# A nanobody against a SKP1-like protein from grasses

The binder covers a surface where an exposed strand of the target lies beside a helix. A phenylalanine and small nonpolar side chains form its middle, and acidic residues dot its rim. The target is a SKP1-like protein from the grass family, Poaceae, and the binder is a 125-residue nanobody (VHH) with the binding loops CDR1, CDR2 and CDR3. All structures and binding outcomes here come from a prediction model rather than from measurement.

Target sequence: MAADKKEVADDTILLISSDGEHFNVPSAAASLSQLVSNMIENDCTTNGVPLPNVASKVLAKVIEYCVKHAAAAEDEEKELKSFDAEFMIDVDKNMLYGLLLASNFLNIKSLLDLCCQHTANLIKGKSPEQIRKEFGIKNDFTPEEEEIRKENTWAFE

Starting nanobody: QVQLQESGGGLVQAGGSLRLSCAASGHTRYIQSMGWFRQAPGKEREFVGAIDFPGGITSYADSVKDRFTISRDNAKNTVYLEMNNLKPEDTAVYYCAASDVSFIGERFEEFAKYWGQGTQVTVSS

Predicted complex (target, then binder):
Amino acid sequence: MAADKKEVADDTILLISSDGEHFNVPSAAASLSQLVSNMIENDCTTNGVPLPNVASKVLAKVIEYCVKHAAAAEDEEKELKSFDAEFMIDVDKNMLYGLLLASNFLNIKSLLDLCCQHTANLIKGKSPEQIRKEFGIKNDFTPEEEEIRKENTWAFE
Amino acid sequence: QVQLQESGGGLVQAGGSLRLSCAASGHTRYIQSMGWFRQAPGKEREFVGAIDFPGGITSYADSVKDRFTISRDNAKNTVYLEMNNLKPEDTAVYYCAASDVSFIGERFEEFAKYWGQGTQVTVSS
Repeated sequence: MAADKKEVADDTILLISSDGEHFNVPSAAASLSQLVSNMIENDCTTNGVPLPNVASKVLAKVIEYCVKHAAAAEDEEKELKSFDAEFMIDVDKNMLYGLLLASNFLNIKSLLDLCCQHTANLIKGKSPEQIRKEFGIKNDFTPEEEEIRKENTWAFE
Repeated sequence: QVQLQESGGGLVQAGGSLRLSCAASGHTRYIQSMGWFRQAPGKEREFVGAIDFPGGITSYADSVKDRFTISRDNAKNTVYLEMNNLKPEDTAVYYCAASDVSFIGERFEEFAKYWGQGTQVTVSS
């Protein structure tokens, strides 16, 4: 009797980060993740969805993306592309790696594609001087150990 | 961009009440949570409380629990802080903050993206 039908009245999905933080996410946004979408279809989200390999800082960034993309109207395609560009501006290398791992684990293809394209564009779309200024890496040797210095920055010759 | 405007601050006697408002404007459709912070002279800014928009769940700092209530008016993109039984130690500049994620825990400041300019609340003894 009680198990023959799932009630889909809940508008939010609880996501739980690896460091234990709780995020109540609109169901439409959470459903951009094929992992979460599959769990919703199988009635596996009642007690929240633990994400043991996604820290709260990375998860917050993922949620920001998903909320914007789920809420965008069809006539906002240009604004959405502008959002994606701005979304990636404040993503440092550590966050980029976190987003790559999280989007792959959560199976959010559009975010994974965005992150991969951003990685490719970091080298191709910038001058040697711009890359050097932005990434703080040395031309001649391995990355330095001290705090980030924005000198002698270069990714390719 | 999102702009936040606080209002409703002022001078009140101890034991009194005050209601602060925070009106959001701009690209507010994507805001998922809003909260309140306060900063007294010479002290660090501290979390007061927050509300998540999808669930409507609220969270409060222990020092204001049971005295302060956060509510939201969806139609006006406005969040309120009702402050009751005010004490002199509640004297501070109160800031509204908003986030693109529905997080409301003590670490809310880490996820806050937009900030208002603040409104002064002074509680006289």

Numbering runs sequentially along each chain, without an antibody scheme. Every edit is in the binder, and each mutant is built on and compared with the working design, the best one so far.

## CDR3 and CDR1 against the strand and helix

What does G55S/D100T/F103V do to the starting design? G55 in CDR2 grazes target T12. In CDR3, D100 sits near the like-charged target E64, and F103 rests on target E21 and F23.

Result: The mutant is far inferior by the score. It has no reliable pose, so there are no new contacts to read, and the loss cannot be assigned to one edit.

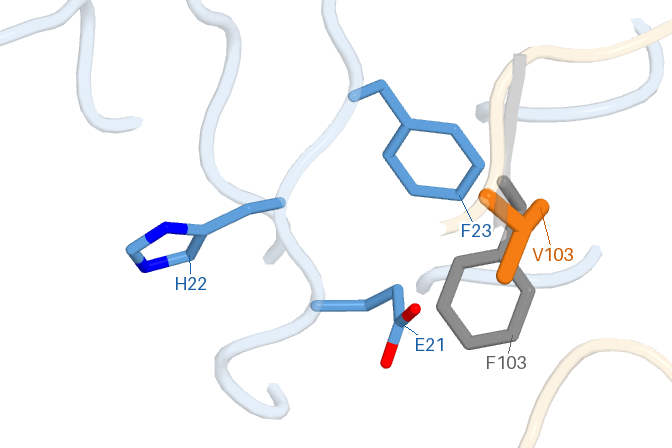
F103V beside target E21, H22 and F23, with the old side chain gray, the new one orange and target residues blue. Dashes in these pictures mark polar contacts in a single prediction; the description keeps to bonds found in a majority of the models.

How does Y30I fare? Y30 in CDR1 lies against K68 and A71 of the target helix.

Result: By the score, this single edit is far inferior, and the model cannot place the binder with confidence. The broad tyrosine ring probably covers the lysine's carbon chain and the alanine in a way that a shorter, branched side chain cannot.

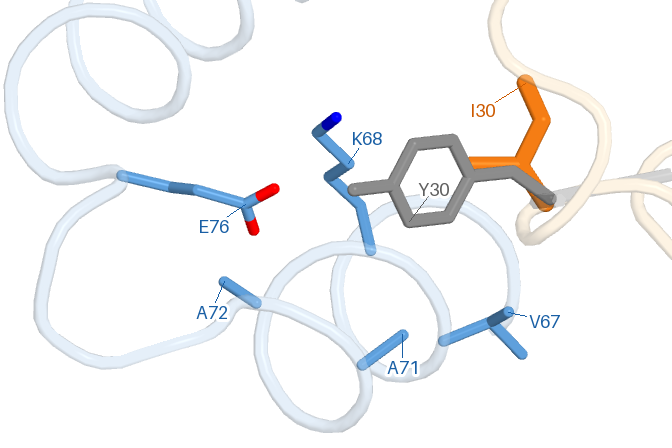
Y30I with target V67, K68, A71, A72 and E76.

What follows from G55A/D100M/E106P? G55 skims target T12, D100 faces the negative charge of target E64, and E106 in CDR3 has no steady target contact.

Result: This mutant is superior by the score and becomes the working design. A55 packs against target N24 and M100 against E64, while P106 makes no lasting contact. Replacing charge repulsion with packing is a plausible reason, and proline may stiffen the loop, but the edits are not tested separately here.

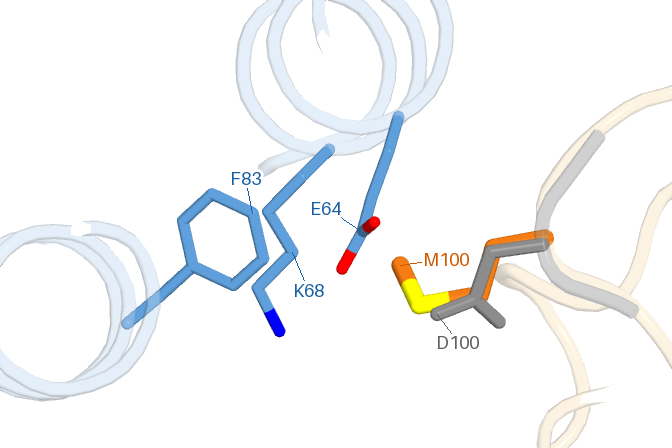
D100M with target E64, K68 and F83.

How does M100L/F103P compare? M100 leans on target E64, and F103 covers target E21 and F23.

Result: The score rates it superior, and both edits are carried forward. L100 stays on E64, and P103 touches F23. Binder I104 now packs on target H22 and forms a backbone-to-backbone hydrogen bond with it, and binder F111 reaches E21. Binder S102 trades its side-chain bond to the backbone of target N24 for one between backbones. Proline may shape CDR3 to lie along the strand, though leucine could share the credit.

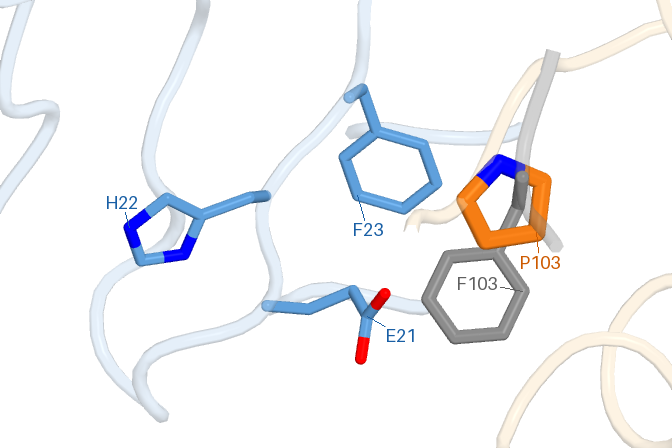
F103P with target E21, H22 and F23.

## CDR2 and the edge of the strand

What is the effect of I57S? I57 in CDR2 only brushes target N24.

Result: The two designs are about level by the score, so the edit is not kept. S57 also brushes N24, and binder P54 gains contact with that residue. The isoleucine side chain seems to contribute little.

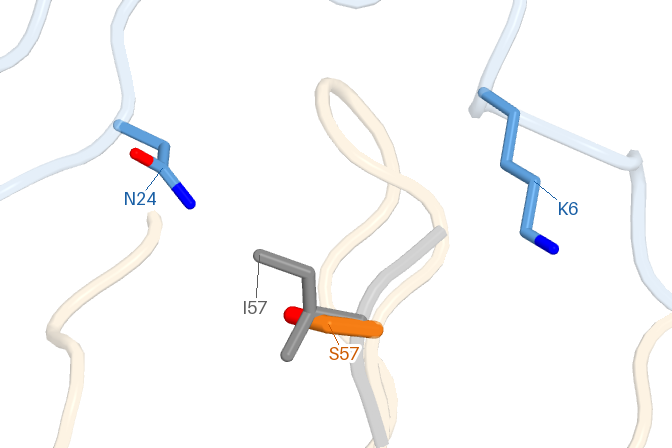
I57S with target K6 and N24.

What happens with S102T? S102 in CDR3 packs on target N24, and their backbones share a hydrogen bond.

Result: The score is essentially unchanged, and serine stays. T102 packs on N24 and bonds to its backbone through the side chain. Binder P103 gains contact with target E21, while R107 stops packing there and I104 loses its hold on target H22. The strand apparently accepts more than one arrangement of this loop.

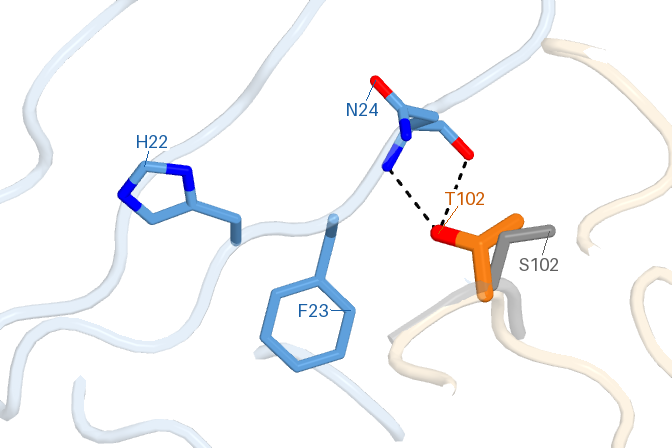
S102T with target H22, F23 and N24.

Where does I57W/S102V/P103K lead? I57 is at the fringe of target N24, S102 pairs with that residue's backbone, and P103 rests on target F23.

Result: It is far inferior by the score, with no trustworthy pose. Tryptophan adds bulk, valine removes a hydroxyl, and lysine replaces a rigid ring with a flexible, charged chain. Any of these might disturb the fit.

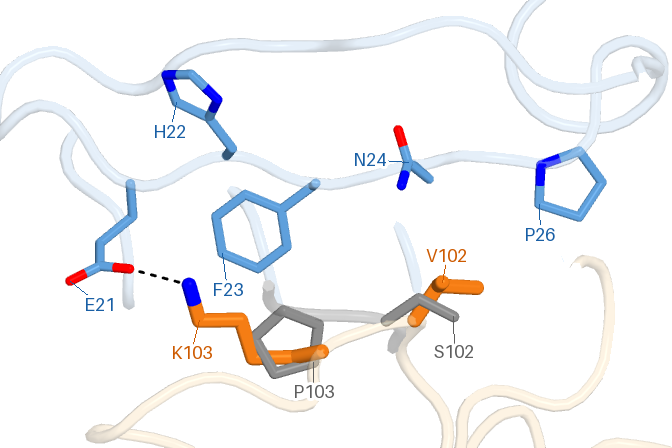
S102V and P103K with target E21, H22, F23, N24 and P26.

## CDR3 and the neighboring loops

How does R29K/L100T/I104G perform? R29 in CDR1 forms a salt bridge with target E76, and L100 packs on target E64. I104 touches target H22 and N24 and pairs with the H22 backbone.

Result: The mutant proves inferior by the score. K29 keeps the salt bridge, but T100 scarcely reaches target I63 and E64. G104 has only a backbone hydrogen bond to target E21, which binder P103 now also touches. Thinner packing at 100 and 104 is a likely cost, though neither edit is isolated.

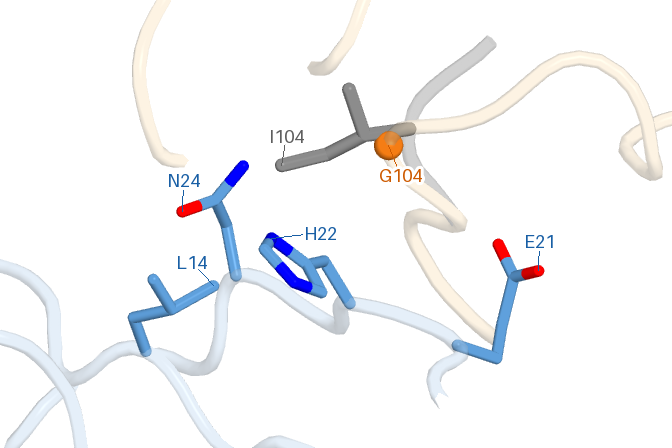
I104G with target L14, E21, H22 and N24.

What comes of I57P/P103N/F111S? I57 grazes target N24, and P103 sits on target F23. F111 in CDR3 spans the target's strand and helix, touching E21, F23, S56 and A60.

Result: By the score it is far inferior, and no dependable pose emerges. Serine could hardly fill the space under the F111 ring, which makes that edit a suspect. Adding one proline and removing another could also reshape both loops.

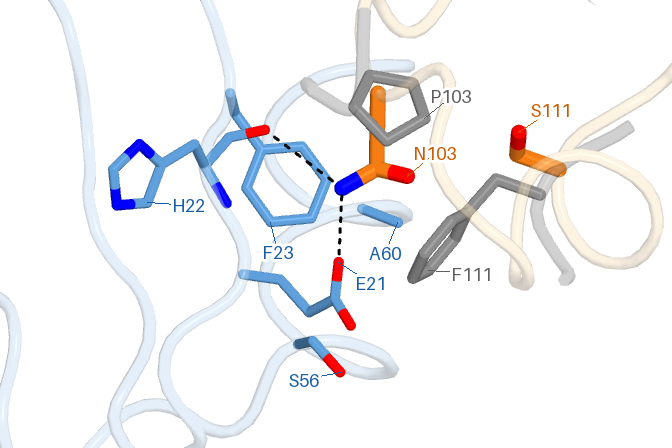
P103N and F111S with target E21, H22, F23, S56 and A60.

What does G56Y/T58Q change? Neither CDR2 residue has a steady contact with the target.

Result: The mutant is comparable by the score and is set aside. Y56 and Q58 find no regular partner either, which suggests that these positions lie outside the interface.

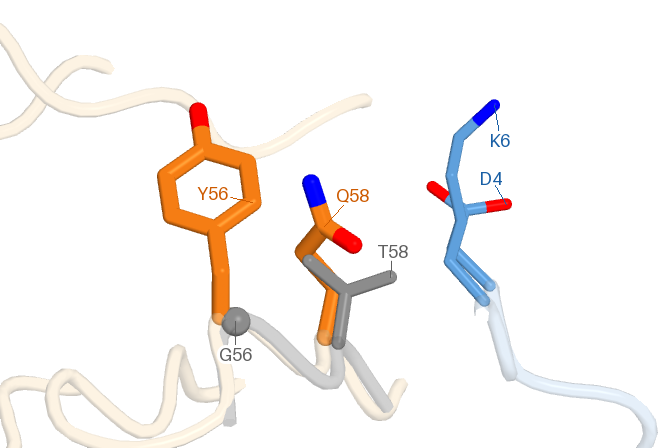
G56Y and T58Q with target D4 and K6.

How does P103V measure up? P103 lies against target F23.

Result: The score shows about a tie, and proline remains. V103 packs on both E21 and F23, and binder P54 meets target N24. Binder S102 returns to a side-chain bond with the N24 backbone, and I104 lets go of target H22. A compact nonpolar residue seems to suffice here, so valine alone is an unlikely explanation for the G55S/D100T/F103V outcome, although that loop differs elsewhere.

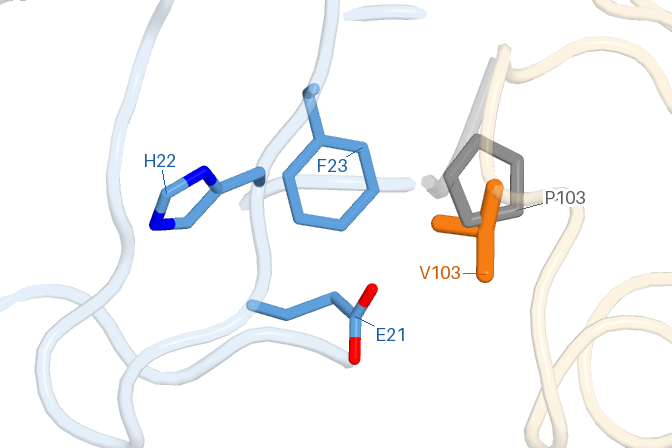
P103V with target E21, H22 and F23.

What is the outcome of S102G/P103R/F111Y? S102 packs and pairs with target N24, P103 touches target F23, and F111 contacts target E21, F23, S56 and A60.

Result: This combination is inferior by the score. G102 keeps the backbone bond without the packing, R103 forms a salt bridge with E21 but leaves F23, and Y111 touches only F23 and A60. Binder I104 loses target H22, and R107 loses its salt bridge to target D19. New CDR2 contacts with target T12 and N24 appear, but the gains seem not to make up for looser packing in the center.

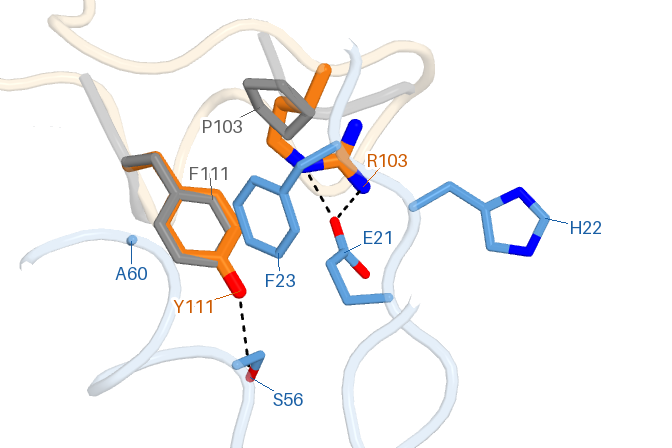
P103R and F111Y with target E21, H22, F23, S56 and A60.

How does Y30Q/S102T/P103H turn out? Y30 covers target K68 and A71, S102 bonds to target N24, and P103 rests on target F23.

Result: The score marks it as inferior. The pose shifts, and Q30 hardly touches K68. T102 still holds N24, and H103 packs on E21 and F23 with a hydrogen bond to E21. Binder I104 parts from target H22, and F111 from E21. Since S102T alone is neutral and Y30I is costly, the missing tyrosine is the likeliest cause, though histidine may contribute.

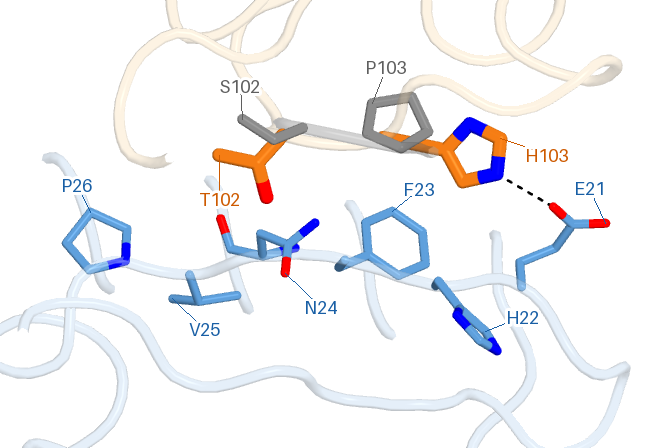
S102T and P103H with target E21, H22, F23, N24, V25 and P26.

What difference does I104T make? I104 packs on target H22 and N24 and shares a backbone hydrogen bond with H22.

Result: The mutant is on a par by the score and is not adopted. T104 loses those contacts and just grazes target E21, while binder P103 gains packing there. The H22 pairing therefore looks dispensable, which points toward L100T, or glycine's flexibility, in the earlier R29K/L100T/I104G loss.

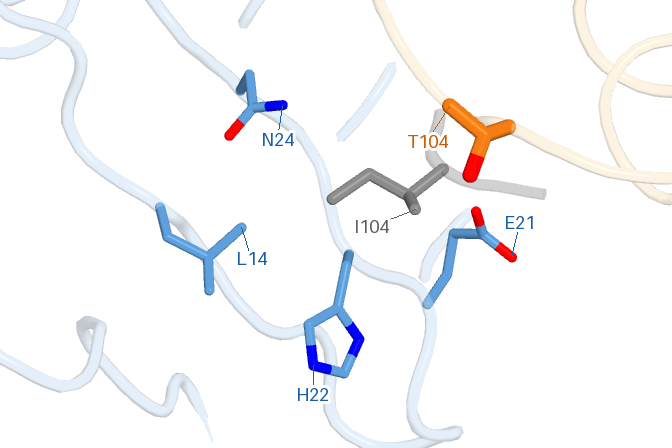
I104T with target L14, E21, H22 and N24.

## The CDR2 turn and the rim

How does D52N/L100M/I104S rank? D52 in CDR2 hydrogen-bonds to target N24, L100 lies on target E64, and I104 holds target H22 and N24.

Result: It comes out far inferior by the score. Yet N52 bonds to and packs on N24, M100 stays on E64, and S104 keeps the H22 backbone bond while adding one to target E21. Binder A55, S102 and P103 also gain contacts. The contacts do not explain this loss.

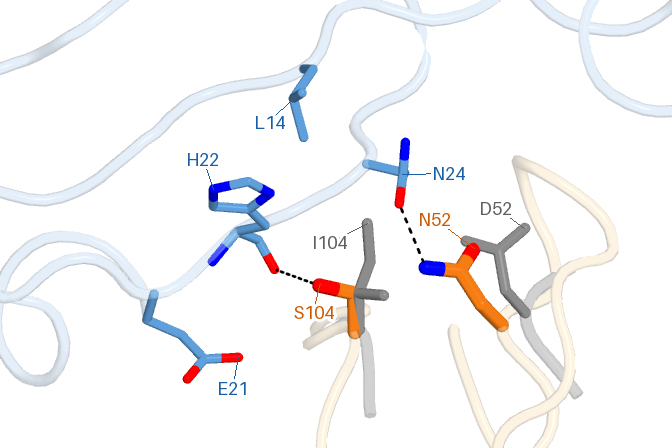
D52N and I104S with target L14, E21, H22 and N24.

What does A55G do? In the working design, A55 in CDR2 lightly touches target E7, T12 and N24.

Result: Restoring glycine is superior by the score, and this becomes the working design. G55 only skims T12 and N24, so added contact does not account for the gain. Glycine may let the turn after binder P54 adopt a less strained shape. This also suggests that the benefit of G55A/D100M/E106P comes from its CDR3 edits.

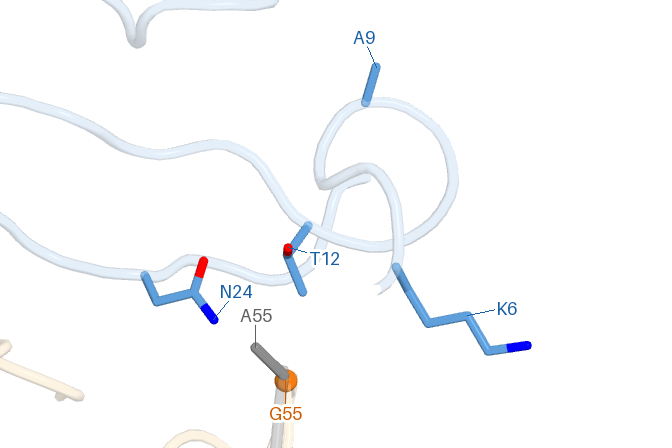
A55G with target K6, A9, T12 and N24.

What happens with R29K/P103F? R29 forms a salt bridge with target E76 and a hydrogen bond to the backbone of target A71. P103 now packs on target E21 and F23.

Result: The mutant is inferior by the score and is dropped. K29 keeps both interactions and adds packing on A71, and F103 touches the same residues as proline. Binder S102 gains a side-chain bond to the target N24 backbone, but D52 stops packing on N24 and I104 loses target H22. The large ring may seat the loop less well than proline or valine, though lysine cannot be ruled out.

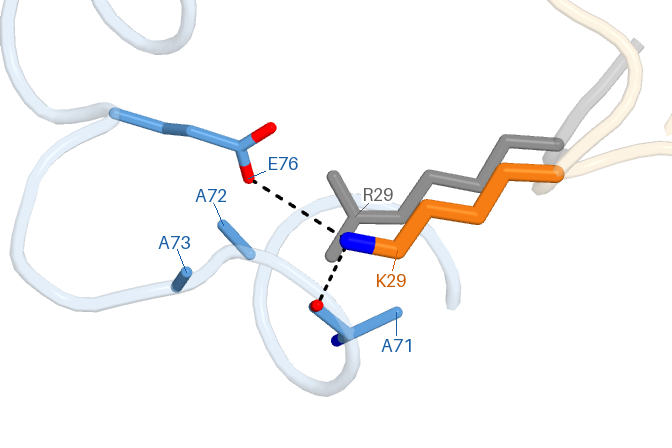
R29K with target A71, A72, A73 and E76.

## The whole interface

The best design is the A55G mutant, which differs from the start by D100L/F103P/E106P. It is far superior to the start by the score, and its interface is predicted with confidence.

Final nanobody: QVQLQESGGGLVQAGGSLRLSCAASGHTRYIQSMGWFRQAPGKEREFVGAIDFPGGITSYADSVKDRFTISRDNAKNTVYLEMNNLKPEDTAVYYCAASLVSPIGPRFEEFAKYWGQGTQVTVSS

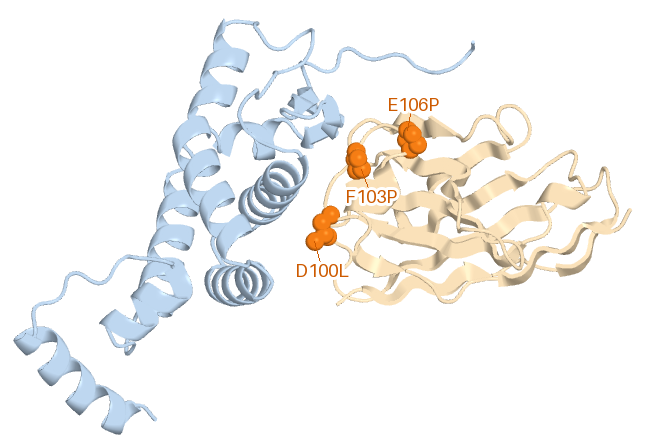
The final complex, with the target pale blue, the binder pale orange and side chains that differ from the start as orange spheres.

The predictions favor nonpolar cover over target F23 and the adjoining helix, supplied by binder V101, F111 and a compact proline or valine at 103. Opposite target E64, they favor leucine or methionine at 100 over aspartate or threonine. They also favor tyrosine at 30, against target K68 and A71.

Along the strand, binder D52 and a serine or threonine at 102 hydrogen-bond to target N24, with glycine preferred at 55. Positive side chains meet the acidic rim: binder R29 pairs with target E76, R107 with D19 and E21, and K113 with E64. The last two binder residues, like V101, are never edited, so their importance is inferred from contacts alone. Binder positions 56, 57, 58 and 104 tolerate at least some substitution.

The predictions argue against removing the ring at 30. Less firmly, because those edits come in groups, they disfavor a negative charge at 100, large or polar residues at 103, and replacing D52 or F111. Extra contacts alone are no guarantee of better predicted binding.